Client: The target is a DUF3303 domain-containing protein from Chloroflexota: MLFHVTIDHAPETCPVVTNDPEHRLTPDRGAESGVKVITAVSGRAQHRVFYVVETDDIDKLNDFLDPALSWAKCEITPVRNNLA

The starting antibody Fv, with heavy (HC) and light (LC) chains each numbered sequentially, is: VH: QVQLTESGPGLVAPSQSLSITCTVSGFSLTVFSVHWVRQPPGKGLEWLVVIFDDGDERYNSALKSRLSISKDNSKSQVFLKMNSLQTDDTAMYYCARDGKMDYWGQGTTLTVSS VL: DIELTQSPATLSVTPGDSVSLSCRASQSVLLVLHWYQQKSHESPRLLIKYATRLHSGIPSRFSGSGSGTDFTLSINSVETEDFGMYFCQQSLNGRSTFGGGTKLEIK

Backbone model:
Amino acid sequence: MLFHVTIDHAPETCPVVTNDPEHRLTPDRGAESGVKVITAVSGRAQHRVFYVVETDDIDKLNDFLDPALSWAKCEITPVRNNLA
Amino acid sequence: QVQLTESGPGLVAPSQSLSITCTVSGFSLTVFSVHWVRQPPGKGLEWLVVIFDDGDERYNSALKSRLSISKDNSKSQVFLKMNSLQTDDTAMYYCARDGKMDYWGQGTTLTVSS
Amino acid sequence: DIELTQSPATLSVTPGDSVSLSCRASQSVLLVLHWYQQKSHESPRLLIKYATRLHSGIPSRFSGSGSGTDFTLSINSVETEDFGMYFCQQSLNGRSTFGGGTKLEIK
């Protein structure tokens, strides 16, 4: 199942958390949590990161997002791939 | 299965150096950080050092002059060295995975005694 | 370095009581604070991650609250297996710190 994730972080936490290796949301950390990262892009001027991910379990997605939940607002929306 | 296992010398004389190894399995050292934490007998936990996925290191500032950390990603091993040992370095030494330390080794005891 | 002060140092309770353990940081750690249980002769066990999130396999009688500098671990209806040491730990900016611990003991 595909999910679009918007992560909005506060400016004061952005450089600390995004530069700390233990709080980055990488495809490899996703794979270990049962979450396939399809797209990861950012609008740095808006302090916003966008993911499209695939997982069979919303709890796995929440575990993948655990680091971001401490420093950012996460919006999770079920989506469909209209290009397929 | 994620596992961490510490191995070390057990007994060391004062002024000598400690070398201990954390061997990991079930995860990659290129994805997760590994931390060293010690616990003197009957006392609390003291964080020592971390080595990150990319090889960056952070140290307990009070102990930085005596500590070094390194790893071999291909062998899944993390190495802790501590110089100029004193009797108050006697403790259980643990390695743990990640900043939230979701997995711990069973620990290895170091006794510093003449 | 960020200091974590845990209180009380010792908490004596009867099984079935509900308790709260305090952890106070010398400066804000946001939500990057974790709680551990350590029973005698065992490695620490992660209970609560990121201040409020229950770790997988931990009983729901454990809960965490707080943010910034003041954090609380709550145990609703203490069971005999819960006696032991409890530590808080911050991991903000890659430099971790542990609190001094709270001993939860029977009586």
């Amino acid at each position: 199942m595909l999910f679009h994730v918007t992560i909005d972080h506060a400016p004061e936490t952005c450089p600390v958390v995004t530069n700390d290796p233990e709080h980055r949301l990488t495809p490899d950390r996703g794979a270990e949590s049962g979450v396939k990262v399809i797209t990861a892009v950012s609008g740095r001027a808006q302090h916003r990161v966008f993911y499209v991910v695939e997982t069979d379990d919303i709890d796995k997605l929440n575990d993948f997002l655990d680091p971001a939940l401490s420093w950012a607002k996460c919006e999770i929306t079920p989506v469909r791939n209209n290009l397929a | 299965q994620v596992q961490l296992t510490e191995s070390g010398p057990g007994l060391v004389a004062p002024s000598q150096s400690l070398s201990i190894t954390c061997t990991v399995s079930g995860f990659s050292l290129t994805v997760f950080s590994v931390h060293w934490v010690r616990q003197p007998p009957g006392k609390g936990l003291e964080w020592l050092v971390v080595i990150f996925d990319d090889g960056d290191e952070r140290y307990n500032s009070a102990l930085k002059s005596r500590l070094s950390i390194s790893k071999d990603n291909s062998k899944s091993q993390v190495f802790l060295k501590m110089n100029s040992l004193q009797t108050d370095d006697t403790a259980m030494y643990y390695c743990a995975r990640d900043g939230k330390m979701d997995y711990w080794g069973q620990g290895t005891t170091l006794t510093v005694s003449s | 370095d960020i200091e974590l002060t845990q209180s009380p140092a010792t908490l004596s309770v009867t099984p079935g009581d509900s308790v709260s353990l305090s952890c106070r940081a010398s400066q804000s750690v946001l939500l990057v604070l974790h709680w551990y249980q350590q029973k005698s002769h065992e490695s620490p066990r992660l209970l609560i991650k990121y201040a409020t999130r229950l770790h997988s396999g931990i009983p729901s009688r454990f809960s965490g609250s707080g943010s910034g500098t003041d954090f609380t671990l709550s145990i609703n209806s203490v069971e005999t297996e819960d006696f032991g040491m409890y530590f808080c730990q911050q991991s903000l900016n890659g430099r971790s710190t542990f609190g001094g611990g709270t001993k939860l003991e029977i009586k």

Consultant: Every structure and binding outcome here comes from prediction, not measurement.

Client: What does HC G99R + LC R53D + LC S91R do? HC Gly99 hydrogen-bonds through its backbone to target Glu22, LC Arg53 salt-bridges target Asp66 and touches Leu69, and LC Ser91 grazes target Asp20 and His23.

Consultant: The mutant comes out behind in the prediction, with no reliable pose. Aspartate facing target Asp66 would turn attraction into repulsion, and the new arginines may crowd the interface.

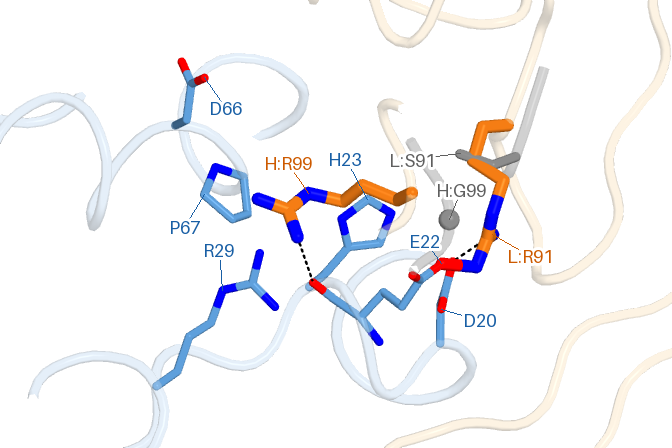
HC G99R and LC S91R near target Asp20, Glu22 and His23, with old side chains gray, new ones orange and target residues blue. Each close-up shows one of several predicted models, with close polar atoms joined by dashes; the text goes by what most predictions agree on, which may be fewer bonds.

Client: And HC G99S + LC K49H + LC Y50N? Besides HC Gly99, this alters LC Lys49, which salt-bridges target Asp66, and LC Tyr50, which lies against target His23, Asp66, Pro67 and Ser70.

Consultant: It is a much poorer predicted binder, and its placement is uncertain. Giving up both a positive charge and a broad ring probably weakens the hold on that acidic helix.

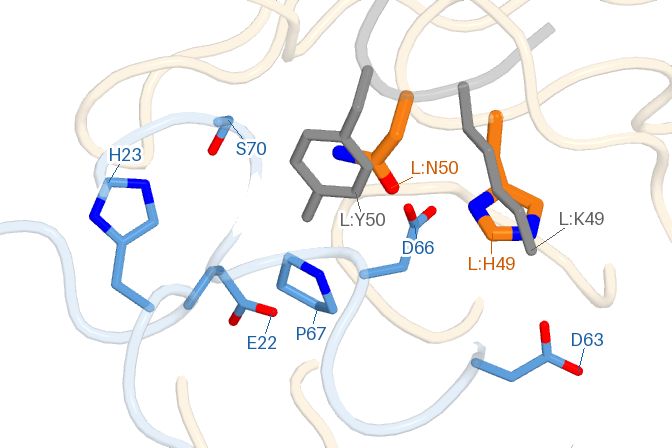
LC Y50N and LC K49H near target His23, Asp63, Asp66 and Pro67.

Client: How about LC V32K + LC N93R? LC Val32 only brushes target His23 and Ser70, while the LC Asn93 backbone hydrogen-bonds to target Asp20.

Consultant: The prediction is about level, so the parent sequence stays. LC Lys32 salt-bridges target Asp20 and hydrogen-bonds to Ser70, LC Arg93 reaches target Thr18, and HC Arg58 meets target Pro21. Losing the HC His35 hydrogen bond to target Glu22 may offset those gains.

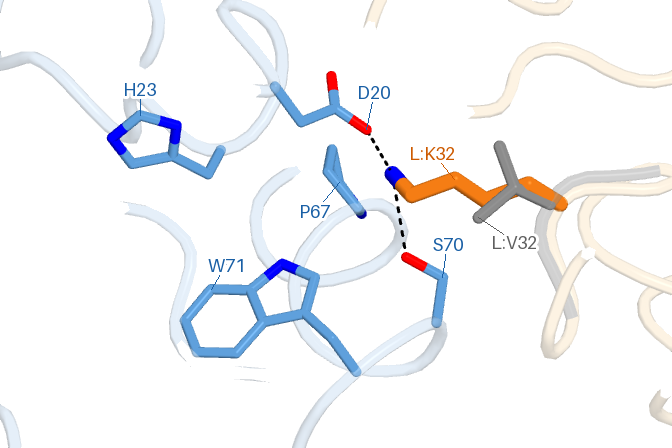
LC V32K beside target Asp20, His23 and Ser70.

Client: What about HC V31D + LC L30F? HC Val31 rests on target Asp28, Arg29 and Glu32, and LC Leu30 on target Thr13.

Consultant: This mutant falls far behind in the prediction, without a trustworthy pose. The aspartate may be repelled by target Asp28 and Glu32 despite the nearby arginine, though the bulkier phenylalanine could also contribute.

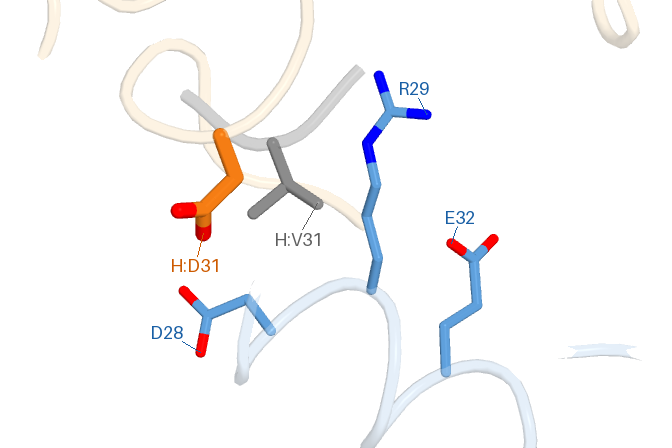
HC V31D with target Asp28, Arg29 and Glu32.

Client: Take HC S33L + LC L31A. HC Ser33 touches and hydrogen-bonds to target Glu22, and LC Leu31 contacts target Ser70.

Consultant: Predicted binding is much poorer, and no dependable pose emerges. Leucine cannot donate the serine's side-chain hydrogen bond, so it may leave the target carboxylate against a greasy surface. Alanine also offers less to pack with.

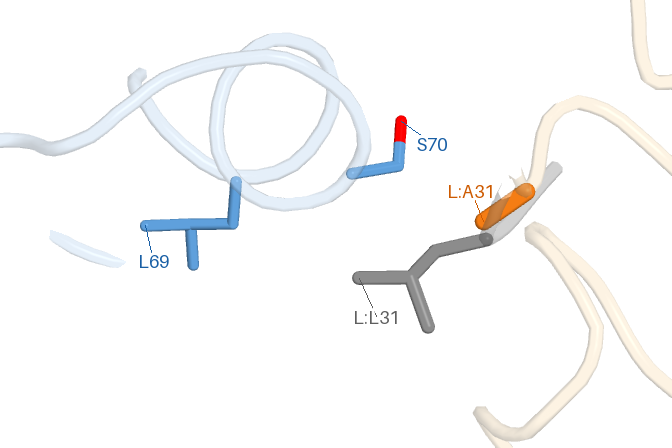
LC L31A near target Leu69 and Ser70.

Client: How does HC D53S + HC D98I fare? HC Asp53 salt-bridges target Arg24, and HC Asp98 salt-bridges target Arg29 while sitting near the like-charged Glu22.

Consultant: It lands well behind in the prediction, with its position unresolved. Losing the partners for both target arginines likely outweighs any relief of repulsion.

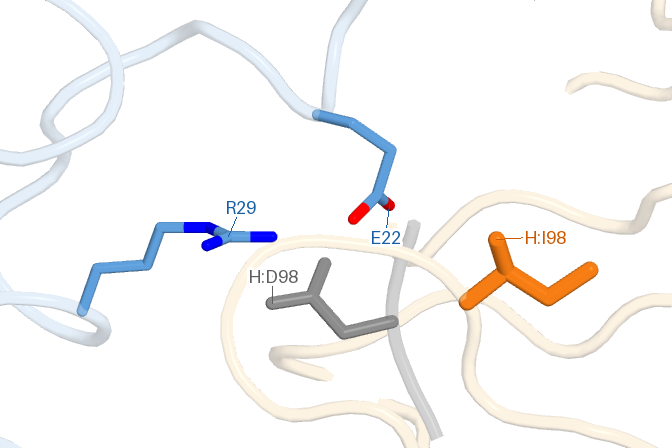
HC D98I with target Glu22 and Arg29.

Client: And HC F32Y + HC F52H? HC Phe32 lies on target Arg29 and Glu32, and HC Phe52 on target Pro21 and Glu22.

Consultant: Predicted binding is essentially unchanged, and neither edit is kept. Both new rings preserve the packing, which may explain the tolerance. HC His52 adds a hydrogen bond to target Glu22, while LC Leu31 leaves target Ser70.

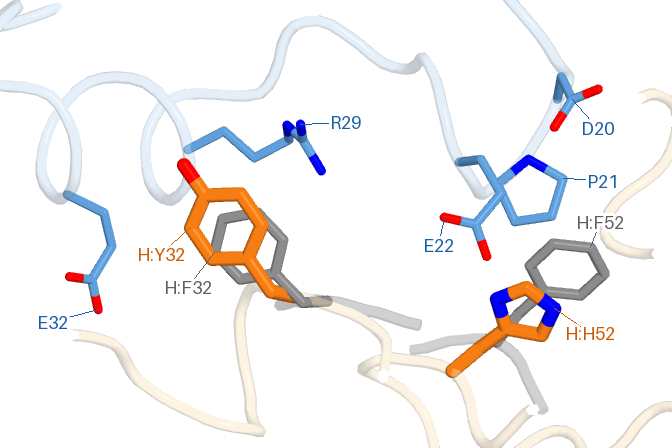
HC F52H and HC F32Y with target Pro21, Glu22, Arg29 and Glu32.

Client: What happens with LC L31Q + LC Y50L? Both old residues touch target Ser70, and the tyrosine also covers target His23, Asp66 and Pro67.

Consultant: The result is a far poorer predicted binder with no settled pose. Leucine keeps hydrophobic character but lacks the flat ring, which may matter here. The polar glutamine could share the blame.

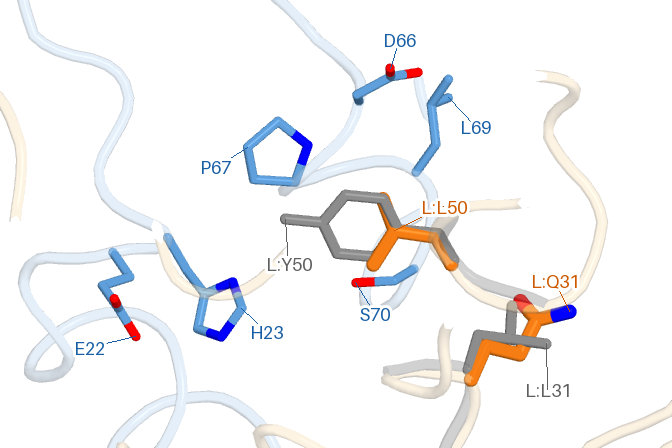
LC Y50L and LC L31Q, overlaid on the parent sequence's pose, near target Asp66, Pro67 and Ser70.

Client: Consider LC Y50T + LC R53M, replacing that tyrosine and the arginine paired with target Asp66.

Consultant: It comes out behind in the prediction, and the pose is doubtful. Threonine covers less surface, and methionine keeps length without charge, so target Asp66 probably loses both packing and a salt bridge.

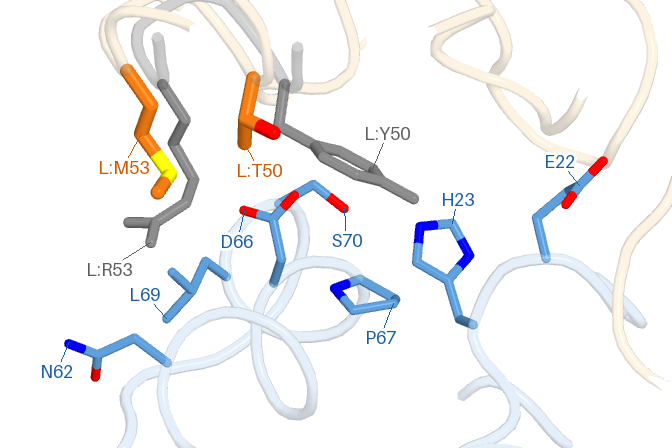
LC Y50T and LC R53M near target Asp66, Pro67 and Leu69.

Client: What of HC G99N + LC Y50N, at the glycine bonded to target Glu22 and the tyrosine over target Pro67?

Consultant: This mutant is a poorer predicted binder, again without a credible pose. The glycine may permit a close backbone approach that side chains hinder, but each edit there accompanies others, so that remains an inference.

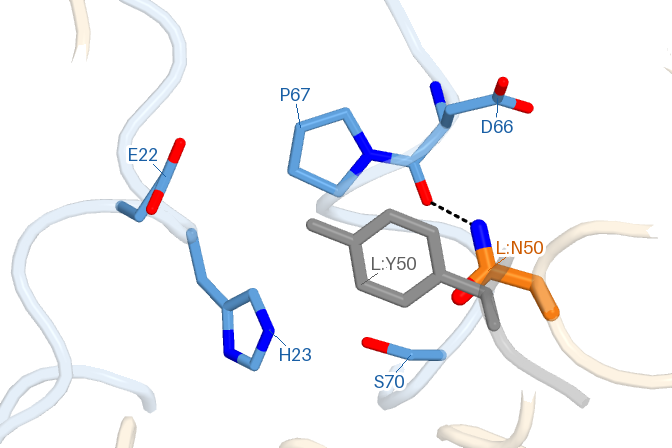
LC Y50N near target His23, Asp66, Pro67 and Ser70.

Client: How about HC F32Y + LC N93R? The phenylalanine contacts target Arg29 and Glu32, and the asparagine's backbone bonds to target Asp20.

Consultant: The pair comes out ahead in the prediction and becomes the parent sequence. HC Tyr32 and LC Arg93 keep those same contacts, which leaves the gain unexplained. Arginine may suit the acidic target loop, yet each edit also appears in an earlier, level mutant, so neither earns sole credit.

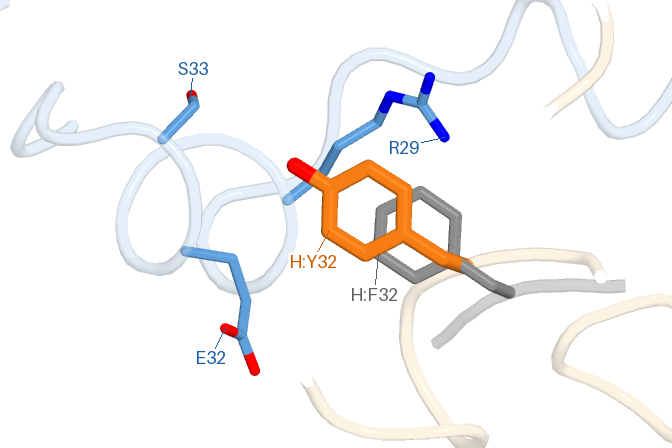
HC F32Y beside target Arg29 and Glu32.

Client: And HC Y32E + LC Y50W? HC Tyr32 rests on target Arg29 and Glu32, and LC Tyr50 now on target Asp66 and Pro67.

Consultant: The prediction puts it far behind. HC Glu32 salt-bridges target Arg29 but sits near the target's own Glu32. LC Trp50 touches target His23, Pro67, Ser70 and Trp71 but leaves Asp66, and LC Lys49 loses a salt bridge to target Asp63. Repulsion, a displaced ring or both may be responsible.

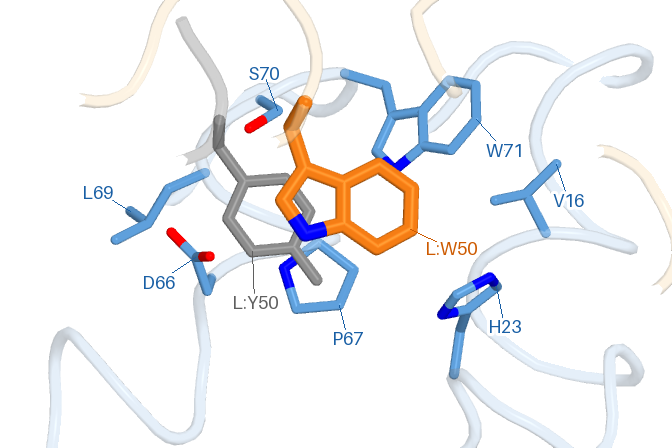
LC Y50W among target His23, Asp66, Pro67, Ser70 and Trp71.

Client: What does HC Y32F + LC S91D do? The tyrosine contacts target Arg29 and Glu32, while the serine just skims target Asp20.

Consultant: It is a better predicted binder, and both edits carry forward. The restored HC Phe32 packs as before. LC Asp91 hydrogen-bonds to target His23, which may outweigh its closeness to target Glu22 and the loss of LC Arg93's backbone bond to target Asp20.

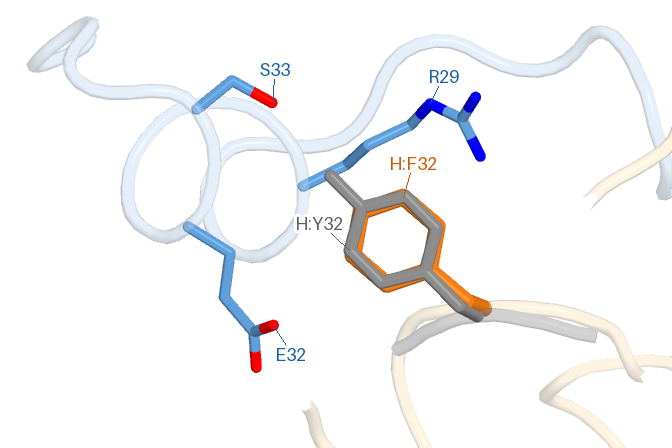
HC Y32F next to target Arg29 and Glu32.

Client: Take LC Y50S + LC R93L. The tyrosine now spans target His23, Asp66, Pro67 and Leu69, and the arginine touches target Thr18.

Consultant: This mutant drops far behind in the prediction. LC Ser50 touches only target Ser70, and LC Leu93 makes a backbone bond to target Asp20. LC Leu30, Leu31 and Lys49 gain contacts, but HC Asp54 loses its salt bridge to target Arg24, and LC Arg53 leaves target Asn62. The missing ring is a plausible cause, though not an isolated one.

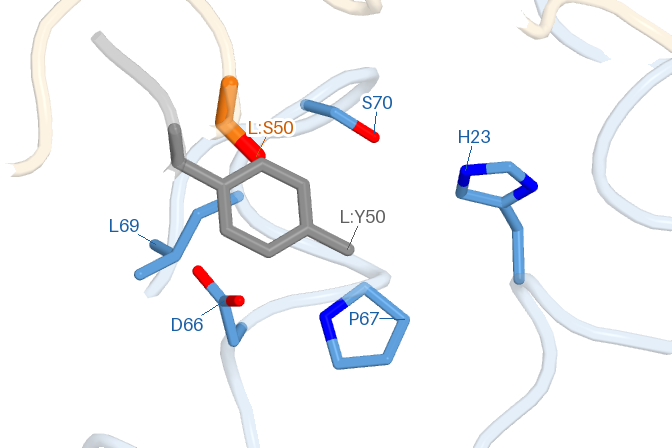
LC Y50S near target His23, Asp66, Pro67 and Ser70.

Client: And HC F32L + HC D54N + LC L92F? HC Phe32 lies on target Arg29 and Glu32, HC Asp54 salt-bridges target Arg24, and LC Leu92 has no consistent target contact.

Consultant: It comes out ahead in the prediction and becomes the parent sequence. HC Leu32 keeps the packing, so a ring seems unnecessary there. HC Asn54 trades the salt bridge for contact with target Pro21, and LC Gly94 gains a backbone bond to target Asp20. LC Phe92 makes no lasting target contact, though it might reshape its loop. Credit cannot be divided among the edits.

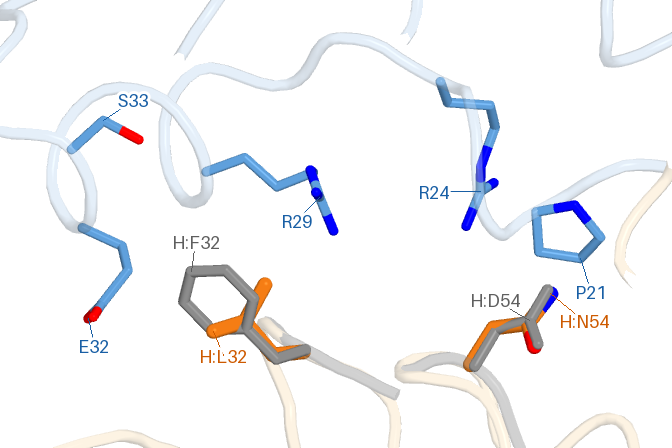
HC F32L and HC D54N with target Pro21, Arg24, Arg29 and Glu32.

Client: Which design is best overall?

Consultant: That last mutant is a far better predicted binder than the start, with a confidently modelled interface. It carries HC F32L + HC D54N + LC S91D + LC L92F + LC N93R: VH: QVQLTESGPGLVAPSQSLSITCTVSGFSLTVLSVHWVRQPPGKGLEWLVVIFDNGDERYNSALKSRLSISKDNSKSQVFLKMNSLQTDDTAMYYCARDGKMDYWGQGTTLTVSS VL: DIELTQSPATLSVTPGDSVSLSCRASQSVLLVLHWYQQKSHESPRLLIKYATRLHSGIPSRFSGSGSGTDFTLSINSVETEDFGMYFCQQDFRGRSTFGGGTKLEIK

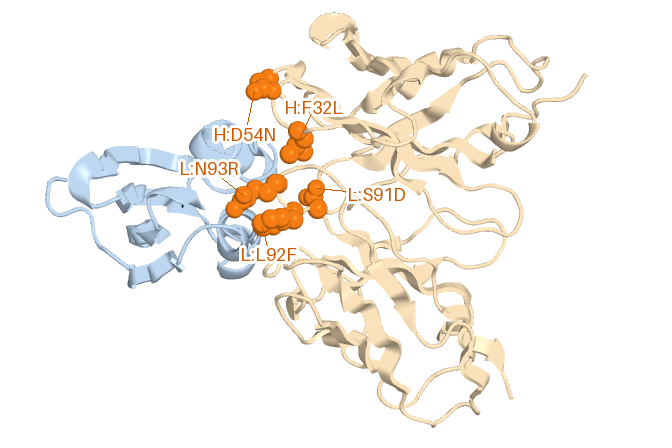
The final complex, with the target pale blue, the binder pale orange and side chains that differ from the start as orange spheres.

Client: What does this target want from a binder?

Consultant: The predictions favor hydrogen-bond donors around target Glu22, supplied by HC Ser33, HC His35 and the HC Gly99 backbone, with a ring at HC 52 over target Pro21. They favor acidic HC Asp53 and Asp98 opposite target Arg24 and Arg29, and uncharged packing at HC 31 and 32, where position 32 accepts leucine, phenylalanine or tyrosine.

On the other chain, they favor basic LC Lys49 and Arg53 facing target Asp63 and Asp66, LC Tyr50 across target His23, Asp66 and Pro67, and LC Asp91 as an acceptor for that histidine. LC Arg93 near target Thr18 also belongs to the best combination.

Although the edits are always combined, the predictions argue against acids at HC 31 or 32, replacing HC Ser33, HC Gly99 or LC Tyr50, and removing the charges at HC 53 and 98 or LC 49 and 53.